# A helical minibinder against a Rhizobacter DUF2384 protein

A phenylalanine on one of the target's strands marked the binding site, beside a largely hydrophobic helical surface with acidic residues along its rim. The target was a DUF2384 domain-containing protein from Rhizobacter sp., possibly a single domain of it, and the binder was a 63-residue minibinder with two helices. Every structure and every change in binding described here came from a model's prediction for that variant, and none was measured.

Target sequence: MSLEPSTAEPDGLRRDSVTPESDEGIRRVPSDRDFVAMRVGYRATGGIARGDDLARLLEDMQRGDVSTLARLIASGAVFGFDWHGSFWVPMFQFELSDLSVKPLVRQVQTELAQVFDGWTIAVWFAQRNSWLDEQRPVDLLDTHRSAVLYAAWADRLIASG

Starting binder: RRRRFARSRRDLELARLEIILRFLLRFFNRNSGSSGSSSRSRRMRLAAVILEVLELFAAMARR

Co-folded model of the target and the binder:
Amino acid sequence: MSLEPSTAEPDGLRRDSVTPESDEGIRRVPSDRDFVAMRVGYRATGGIARGDDLARLLEDMQRGDVSTLARLIASGAVFGFDWHGSFWVPMFQFELSDLSVKPLVRQVQTELAQVFDGWTIAVWFAQRNSWLDEQRPVDLLDTHRSAVLYAAWADRLIASG
Amino acid sequence: RRRRFARSRRDLELARLEIILRFLLRFFNRNSGSSGSSSRSRRMRLAAVILEVLELFAAMARR
Repeated sequence: MSLEPSTAEPDGLRRDSVTPESDEGIRRVPSDRDFVAMRVGYRATGGIARGDDLARLLEDMQRGDVSTLARLIASGAVFGFDWHGSFWVPMFQFELSDLSVKPLVRQVQTELAQVFDGWTIAVWFAQRNSWLDEQRPVDLLDTHRSAVLYAAWADRLIASG
Repeated sequence: RRRRFARSRRDLELARLEIILRFLLRFFNRNSGSSGSSSRSRRMRLAAVILEVLELFAAMARR
């Protein structure tokens, strides 16, 4: 109830006077609860890492240097999001055995980055998806690649309106 | 005159490039005190990527 500070009018139990322009006011900054949910949602698939730590991990494993990571991010082969000034990367994008990048990520990002920012793409991978029988894209990435791509394409079309 | 903007592909890409640039610059600046020839080589390669991102940003902003 009081989660909505507007009780009736200002904090609204049923705030229903939203105009179409309010769609442009989509959440710009994730809440602390949203970030916790993000970390929990990725826990089983390698978690999320700060970009600084990932760069050191790549160097420690002799899979590249910091410029390698920078190029992957800039090209769209790897995505991440900003949280409170730090850049975060969901680790499912890498094969954990050798830290190679999974190619499907670029294909999904090519579709979804047209309509979603990096945070929303991270949410998309971690949430149950109706095109995937209520399974999460991140859980099907390695085993149902065509289905994940179809879901990304379909959700891009829906978000395009 | 009231535009829902978001021809959001351009704006999304600019925002993405800005976030990437901020990360790379922070990482570059954090390592600027590192010594050693391999550290200097890493910084030079990173600087090259930063310049590429700046050019991508400028090109997209001109659209």

At the start, the binder's first helix ran from the target's Gln114 and Val115, past Ile73 and Phe87, to Asp52. Its second helix covered the target's Val66 and Ala70 and formed salt bridges with Glu59 and Asp65. Each variant was built on the running best and compared with it.

## Along the first helix

The first variant changed binder Asp11 to Gln, at a position in the first helix with no lasting contact with the target. The replacement was computed to be neutral, and the starting design remained the running best. Gln11 also stayed clear of the target, which probably explained the indifference. A new salt bridge between binder Arg7 and target Asp117 brought no evident benefit.

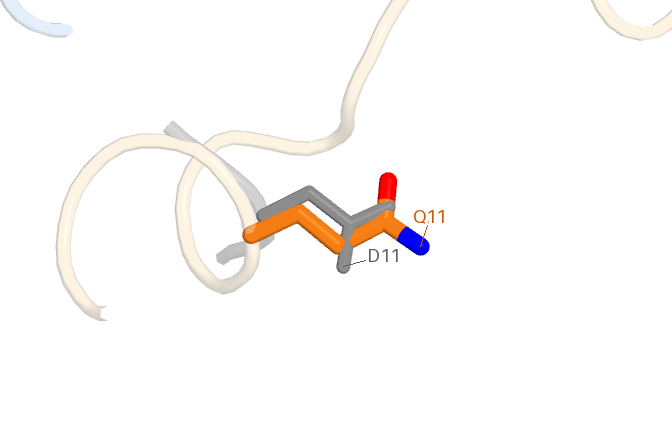
Binder Asp11 to Gln, with the old side chain in gray and the new one in orange; target residues are blue in the close-ups, but none is near enough to appear here. In every panel, a dashed line is a polar contact in that particular model; the text follows the consensus of the predictions, so the two can differ.

The next variant combined Arg4 to Ser, Ile20 to Lys, Arg26 to Leu and Glu52 to Gln in the binder. Arg4, in the N-terminal loop, had no regular partner. Ile20 rested on target Ile73, Arg26 hydrogen-bonded to the backbone of target Gly85, and Glu52, in the second helix, grazed target Arg71. Together they were computed to be strongly unfavorable and were dropped. The model could no longer place the binder reliably. A charge against Ile73 and the loss of a hydrogen-bond donor were both plausible causes, but neither was tested alone.

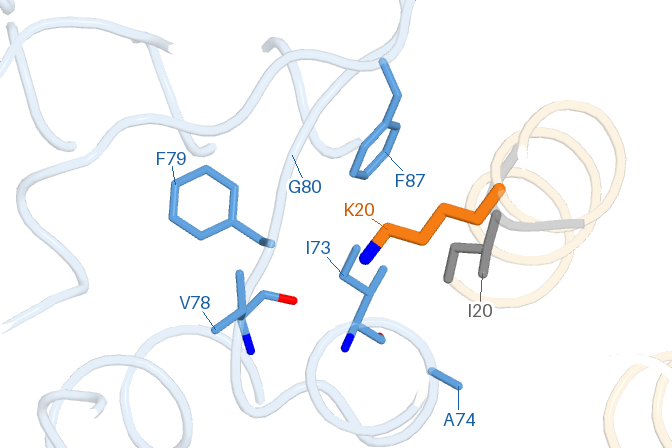
Binder Ile20 to Lys, with the variant laid onto the earlier pose near target Ile73, Ala74 and Phe87.

Binder Leu12, which lay against target Val115 and Asp117, was then changed to Met. The prediction was strongly unfavorable, and Leu12 stayed. No dependable binding position emerged. Methionine is also hydrophobic, but it is unbranched and more flexible, so this spot may have needed leucine's compact shape.

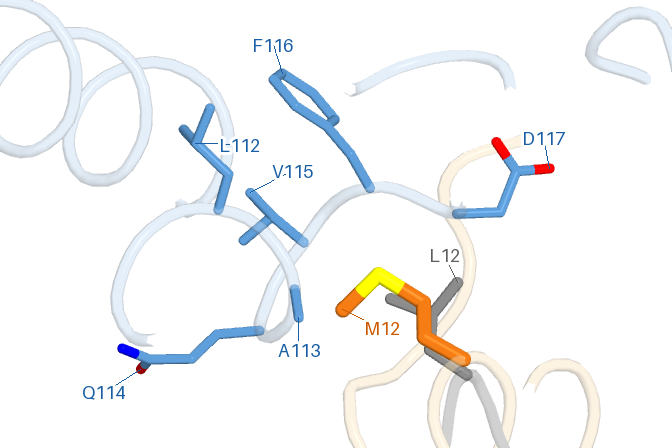
Binder Leu12 to Met, with the variant laid onto the earlier pose beside target Val115, Phe116 and Asp117.

## The second helix

Val49 to Leu enlarged a binder side chain that sat against target Ala70 and Arg71. This variant was computed to be highly unfavorable and was not kept. Its placement on the target became uncertain, perhaps because the longer side chain did not fit where the helices approached each other.

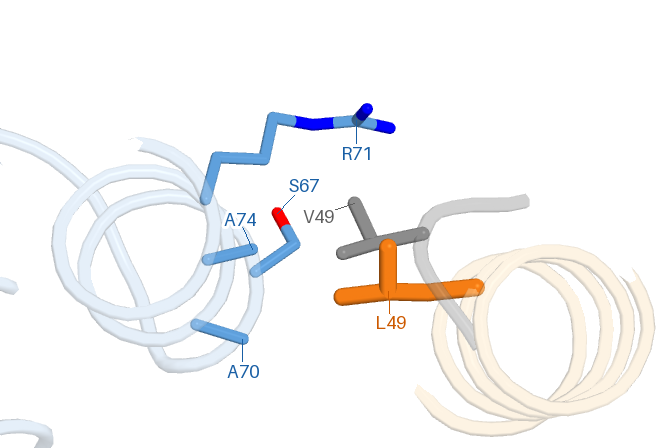
Binder Val49 to Leu, near target Ser67, Ala70, Arg71 and Ala74.

Binder Arg42 formed a salt bridge with target Glu59 and leaned on Asp65. Changing Arg42 to Leu came out as strongly unfavorable in the computation, so the starting design still stood. The model found no convincing arrangement for the complex. Leucine would have offered these acidic residues neither a positive charge nor a hydrogen bond.

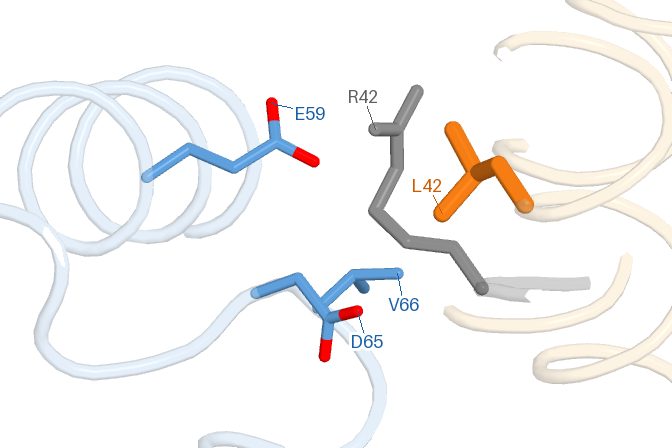
Binder Arg42 to Leu, near target Glu59, Asp65 and Val66.

## The aromatic pair over target Val66

Phe27 to Tyr added a hydroxyl to a first-helix ring that lay on target Asp52, Ala55 and Val66. The replacement was computed to be favorable, and this variant became the running best. Tyr27 kept the same partners while the binder shifted. Binder Phe23 gained contact with target Val66, whereas binder Arg42 left Asp65 and binder Val49 left Ala70. Tyrosine may have suited a spot that was partly hydrophobic and partly polar, although no new hydrogen bond appeared to account for the gain.

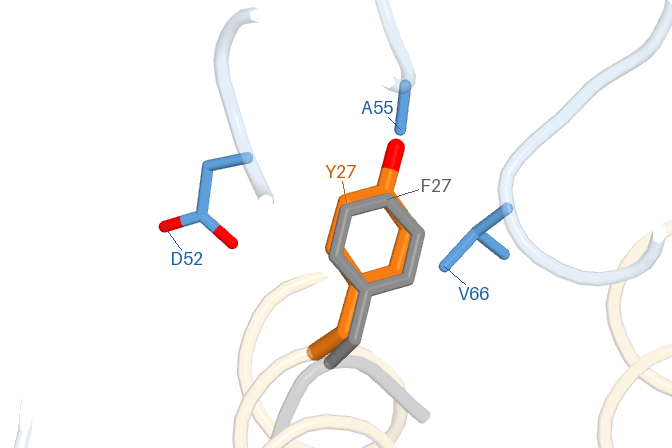
Binder Phe27 to Tyr, beside target Asp52, Ala55 and Val66.

One turn away, binder Phe23 now nestled among target Gly51, Asp52, Val66, Leu69 and Phe87. With Phe23 to His, the computed effect was strongly unfavorable, and the phenylalanine was retained. The variant had no well-defined position on the target. A smaller, more polar ring was probably a poor filler for this mostly hydrophobic hollow.

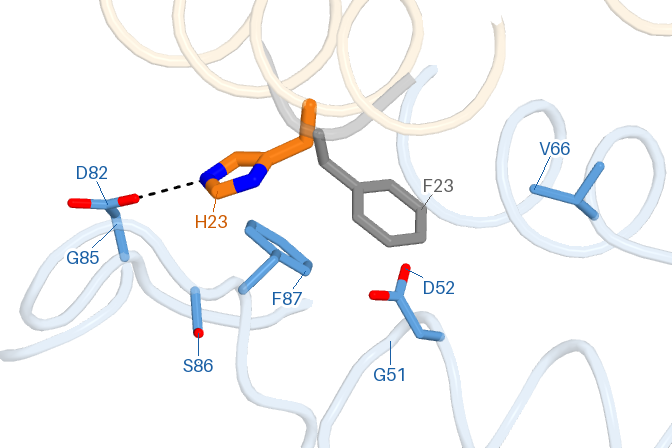
Binder Phe23 to His, with target Gly51, Asp52, Val66 and Phe87 among its surroundings.

## Around the central patch

In the shifted complex, binder Val49 rested on target Ser67. Val49 to Tyr was computed to be very unfavorable and was discarded. The binder again lacked a reliable placement, consistent with too little room for a bulky ring.

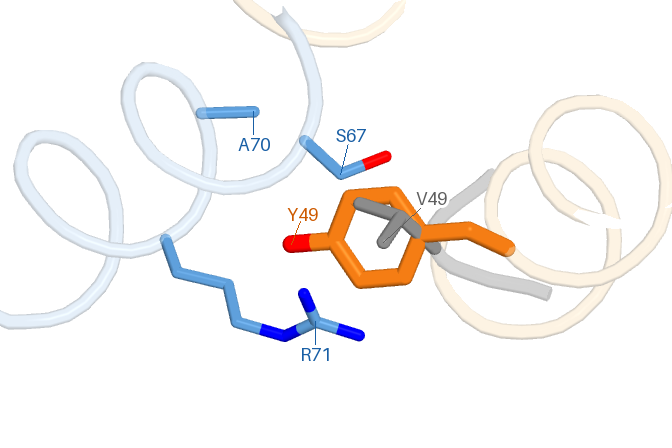
Binder Val49 to Tyr, near target Ser67, Ala70 and Arg71.

Val49 to Ser put a small polar group at the same contact with target Ser67. The model rated this strongly unfavorable too, and valine stayed. No trustworthy complex was predicted. Crowding could hardly explain this result, so the position seemed to need both valine's modest size and its hydrophobic surface.

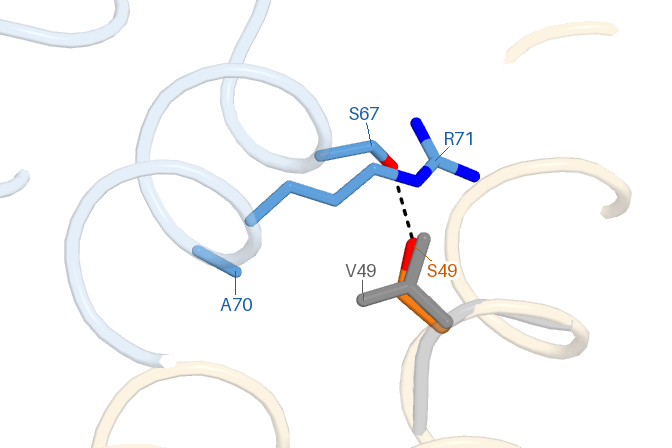
Binder Val49 to Ser, near target Ser67, Ala70 and Arg71.

In the first helix, binder Arg30 formed a salt bridge with target Asp52 while lying close to the like charge of target Arg50. Arg30 to Tyr was computed to be heavily unfavorable and was not carried forward. The binding position became uncertain, suggesting that the salt bridge was worth more than any relief from repulsion.

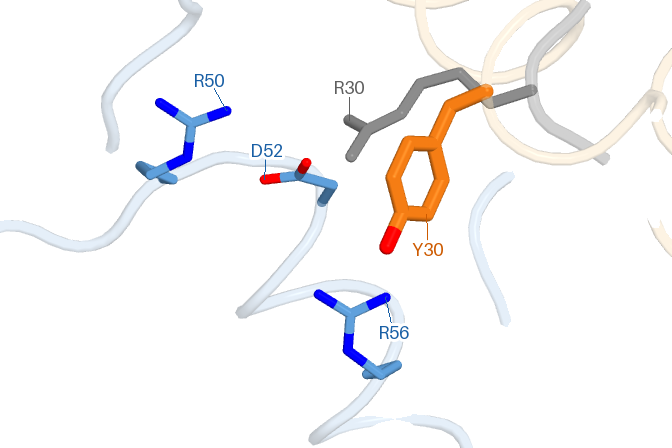
Binder Arg30 to Tyr, near target Arg50, Asp52 and Arg56.

Another variant joined Arg22 to Lys, Phe23 to Leu, Leu46 to Phe and Val49 to Ala. Binder Arg22 had paired with target Asp82, and Phe23 had filled the hollow beside Phe87. Leu46 and Val49 had touched target Val66 and Ser67, respectively. The set was computed to be strongly unfavorable, leaving the Tyr27 design as the running best. The model could not settle on a complex. The result agreed with the earlier sensitivity of positions 23 and 49, but it could not be assigned to any one replacement.

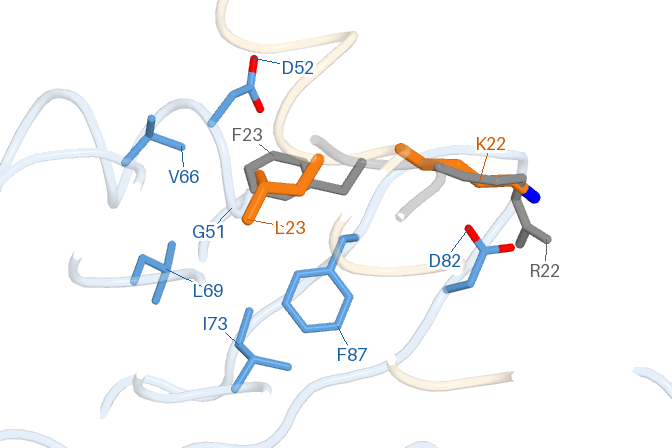
Binder Phe23 to Leu and Arg22 to Lys, near target Val66, Leu69, Asp82 and Phe87.

## The periphery and the edge at target Arg71

Binder Met44, in the second helix, made no persistent contact with the target. Met44 to Ala was computed to be favorable and joined Tyr27 in the running best. Ala44 made no such contact either, so the interface did not explain the gain. Alanine's strong helical preference may have helped the binder's own fold.

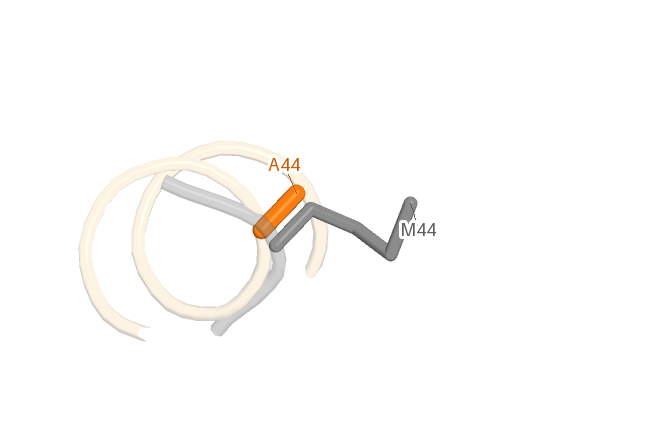
Binder Met44 to Ala, with no target residue close enough to be drawn.

Arg10 to Ala altered a first-helix binder residue that likewise had no regular partner. Here the computed effect was unfavorable, and Arg10 was kept. Ala10 stayed off the target, but contacts changed elsewhere. Binder Arg42 lost its salt bridge with target Glu59, and binder Leu46 lost a backbone hydrogen bond to target Ser67, while binder Arg26 settled against Gly85. These losses may have mattered, though how position 10 brought them about was unclear.

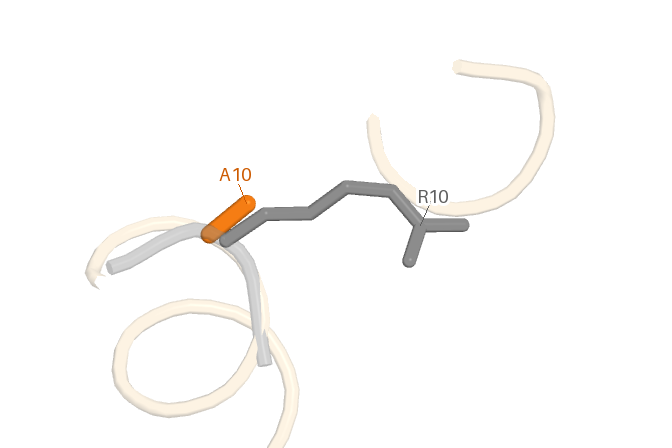
Binder Arg10 to Ala, with no target residue within drawing range.

By this point binder Glu52 formed a salt bridge with target Arg71. Shortening it, Glu52 to Asp, was computed to be strongly unfavorable, so glutamate remained. The aspartate held no steady contact with the target. It carried the same charge but probably lacked the reach.

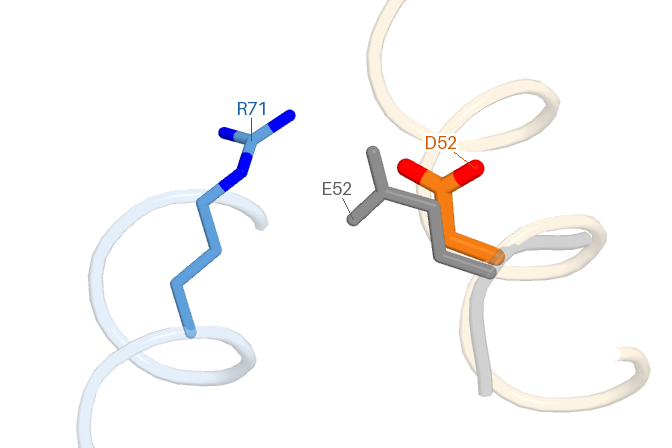
Binder Glu52 to Asp, opposite target Arg71.

## The N-terminal loop and the first helix

Phe5 to Tyr changed a binder loop residue that lay on target Gly25. The computed result was essentially unchanged, and the running best kept Phe5. Tyr5 only brushed Gly25, and binder Phe23 lost its contact with target Asp52. Neither contact appeared to be decisive.

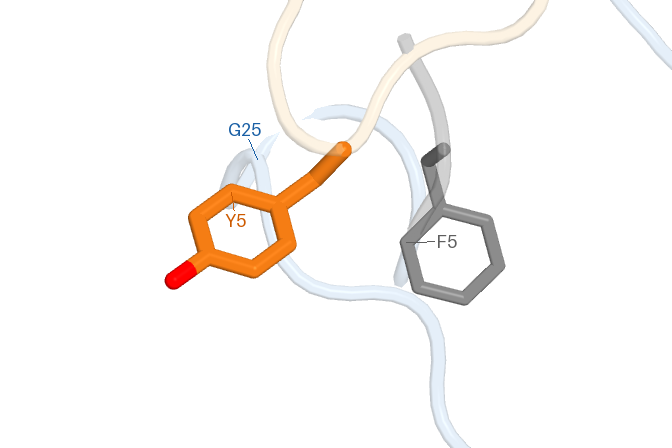
Binder Phe5 to Tyr near target Gly25, with the old binder laid onto the new pose.

A further variant combined Arg3 to Leu, Phe5 to Pro, Ile19 to Ala and Ile20 to Val. In the binder's loop, Arg3 had no lasting partner and Phe5 touched target Gly25. In its first helix, Ile19 lay on target Asp82 and Phe87, and Ile20 on Ile73. The combination was computed to be favorable and became the running best.

The binder shifted, bringing Leu3 onto target Phe116, Thr120 and Trp124, and Pro5 onto Val115 and Ala159. Ala19 kept the contact with Phe87, Val20 met Ala70, Ile73 and Ala74, and binder Leu17 also reached Ala74. Binder Leu46 lost its contacts with target Val66 and Ser67. The loop may have gained by covering a further hydrophobic patch, and the smaller side chains may have let the helix sit closer, but their contributions were not separated.

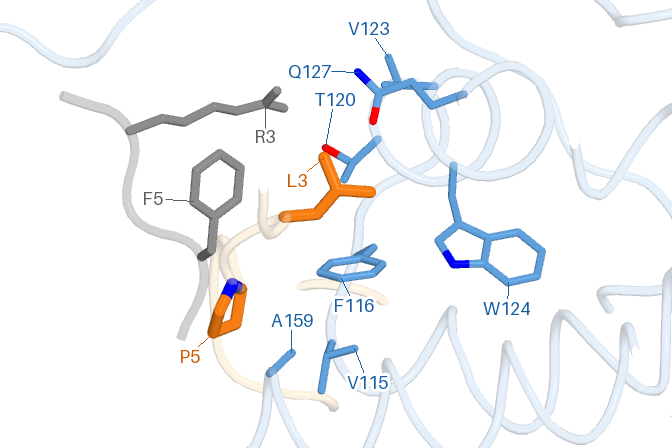
Binder Arg3 to Leu and Phe5 to Pro near target Val115, Phe116, Thr120, Trp124 and Ala159, with the old binder laid onto the new pose.

## The whole interface

That variant was the best overall. It carried Arg3 to Leu, Phe5 to Pro, Ile19 to Ala, Ile20 to Val, Phe27 to Tyr and Met44 to Ala. It was computed to be far more favorable than the start, and its interface was predicted with confidence.

Final binder: RRLRPARSRRDLELARLEAVLRFLLRYFNRNSGSSGSSSRSRRARLAAVILEVLELFAAMARR

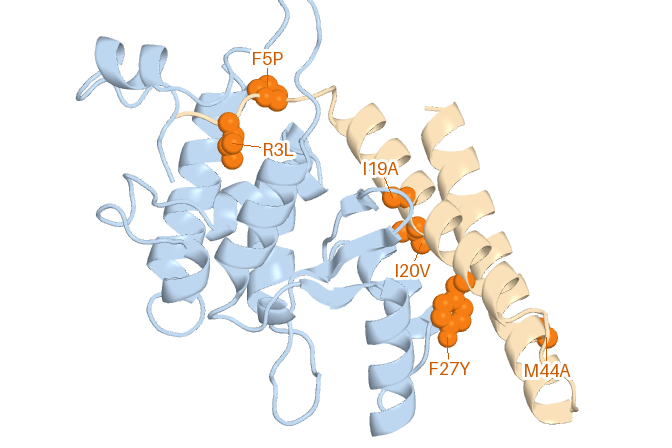
The final complex, with the target in pale blue, the binder in pale orange and the side chains that differ from the start as orange spheres.

The predictions favored a hydrophobic center with closely fitted side chains. Binder Phe23 filled the hollow by target Val66, Leu69 and Phe87, with Tyr27 alongside. Leu12 suited target Val115, and Val49 suited the helix bearing Ser67 and Arg71. As a group, Leu3 and Pro5 by the target's Phe116 and Trp124 patch and the small Ala19 and Val20 in the first helix were also favored.

Around the rim, the predictions favored long, complementary charges: binder Arg30 for target Asp52, Arg42 for Glu59, and Glu52 for Arg71. Binder Arg22 and Arg26 also paired with target Asp82, and Arg45 with Asp65, though none of these was varied alone. Away from the contacts, Ala44 and Arg10 were preferred. The replacements to avoid, according to the model, were a polar ring at position 23, methionine at 12, a larger or polar residue at 49, loss of the positive charge at 30 or 42, and a shorter acid at 52.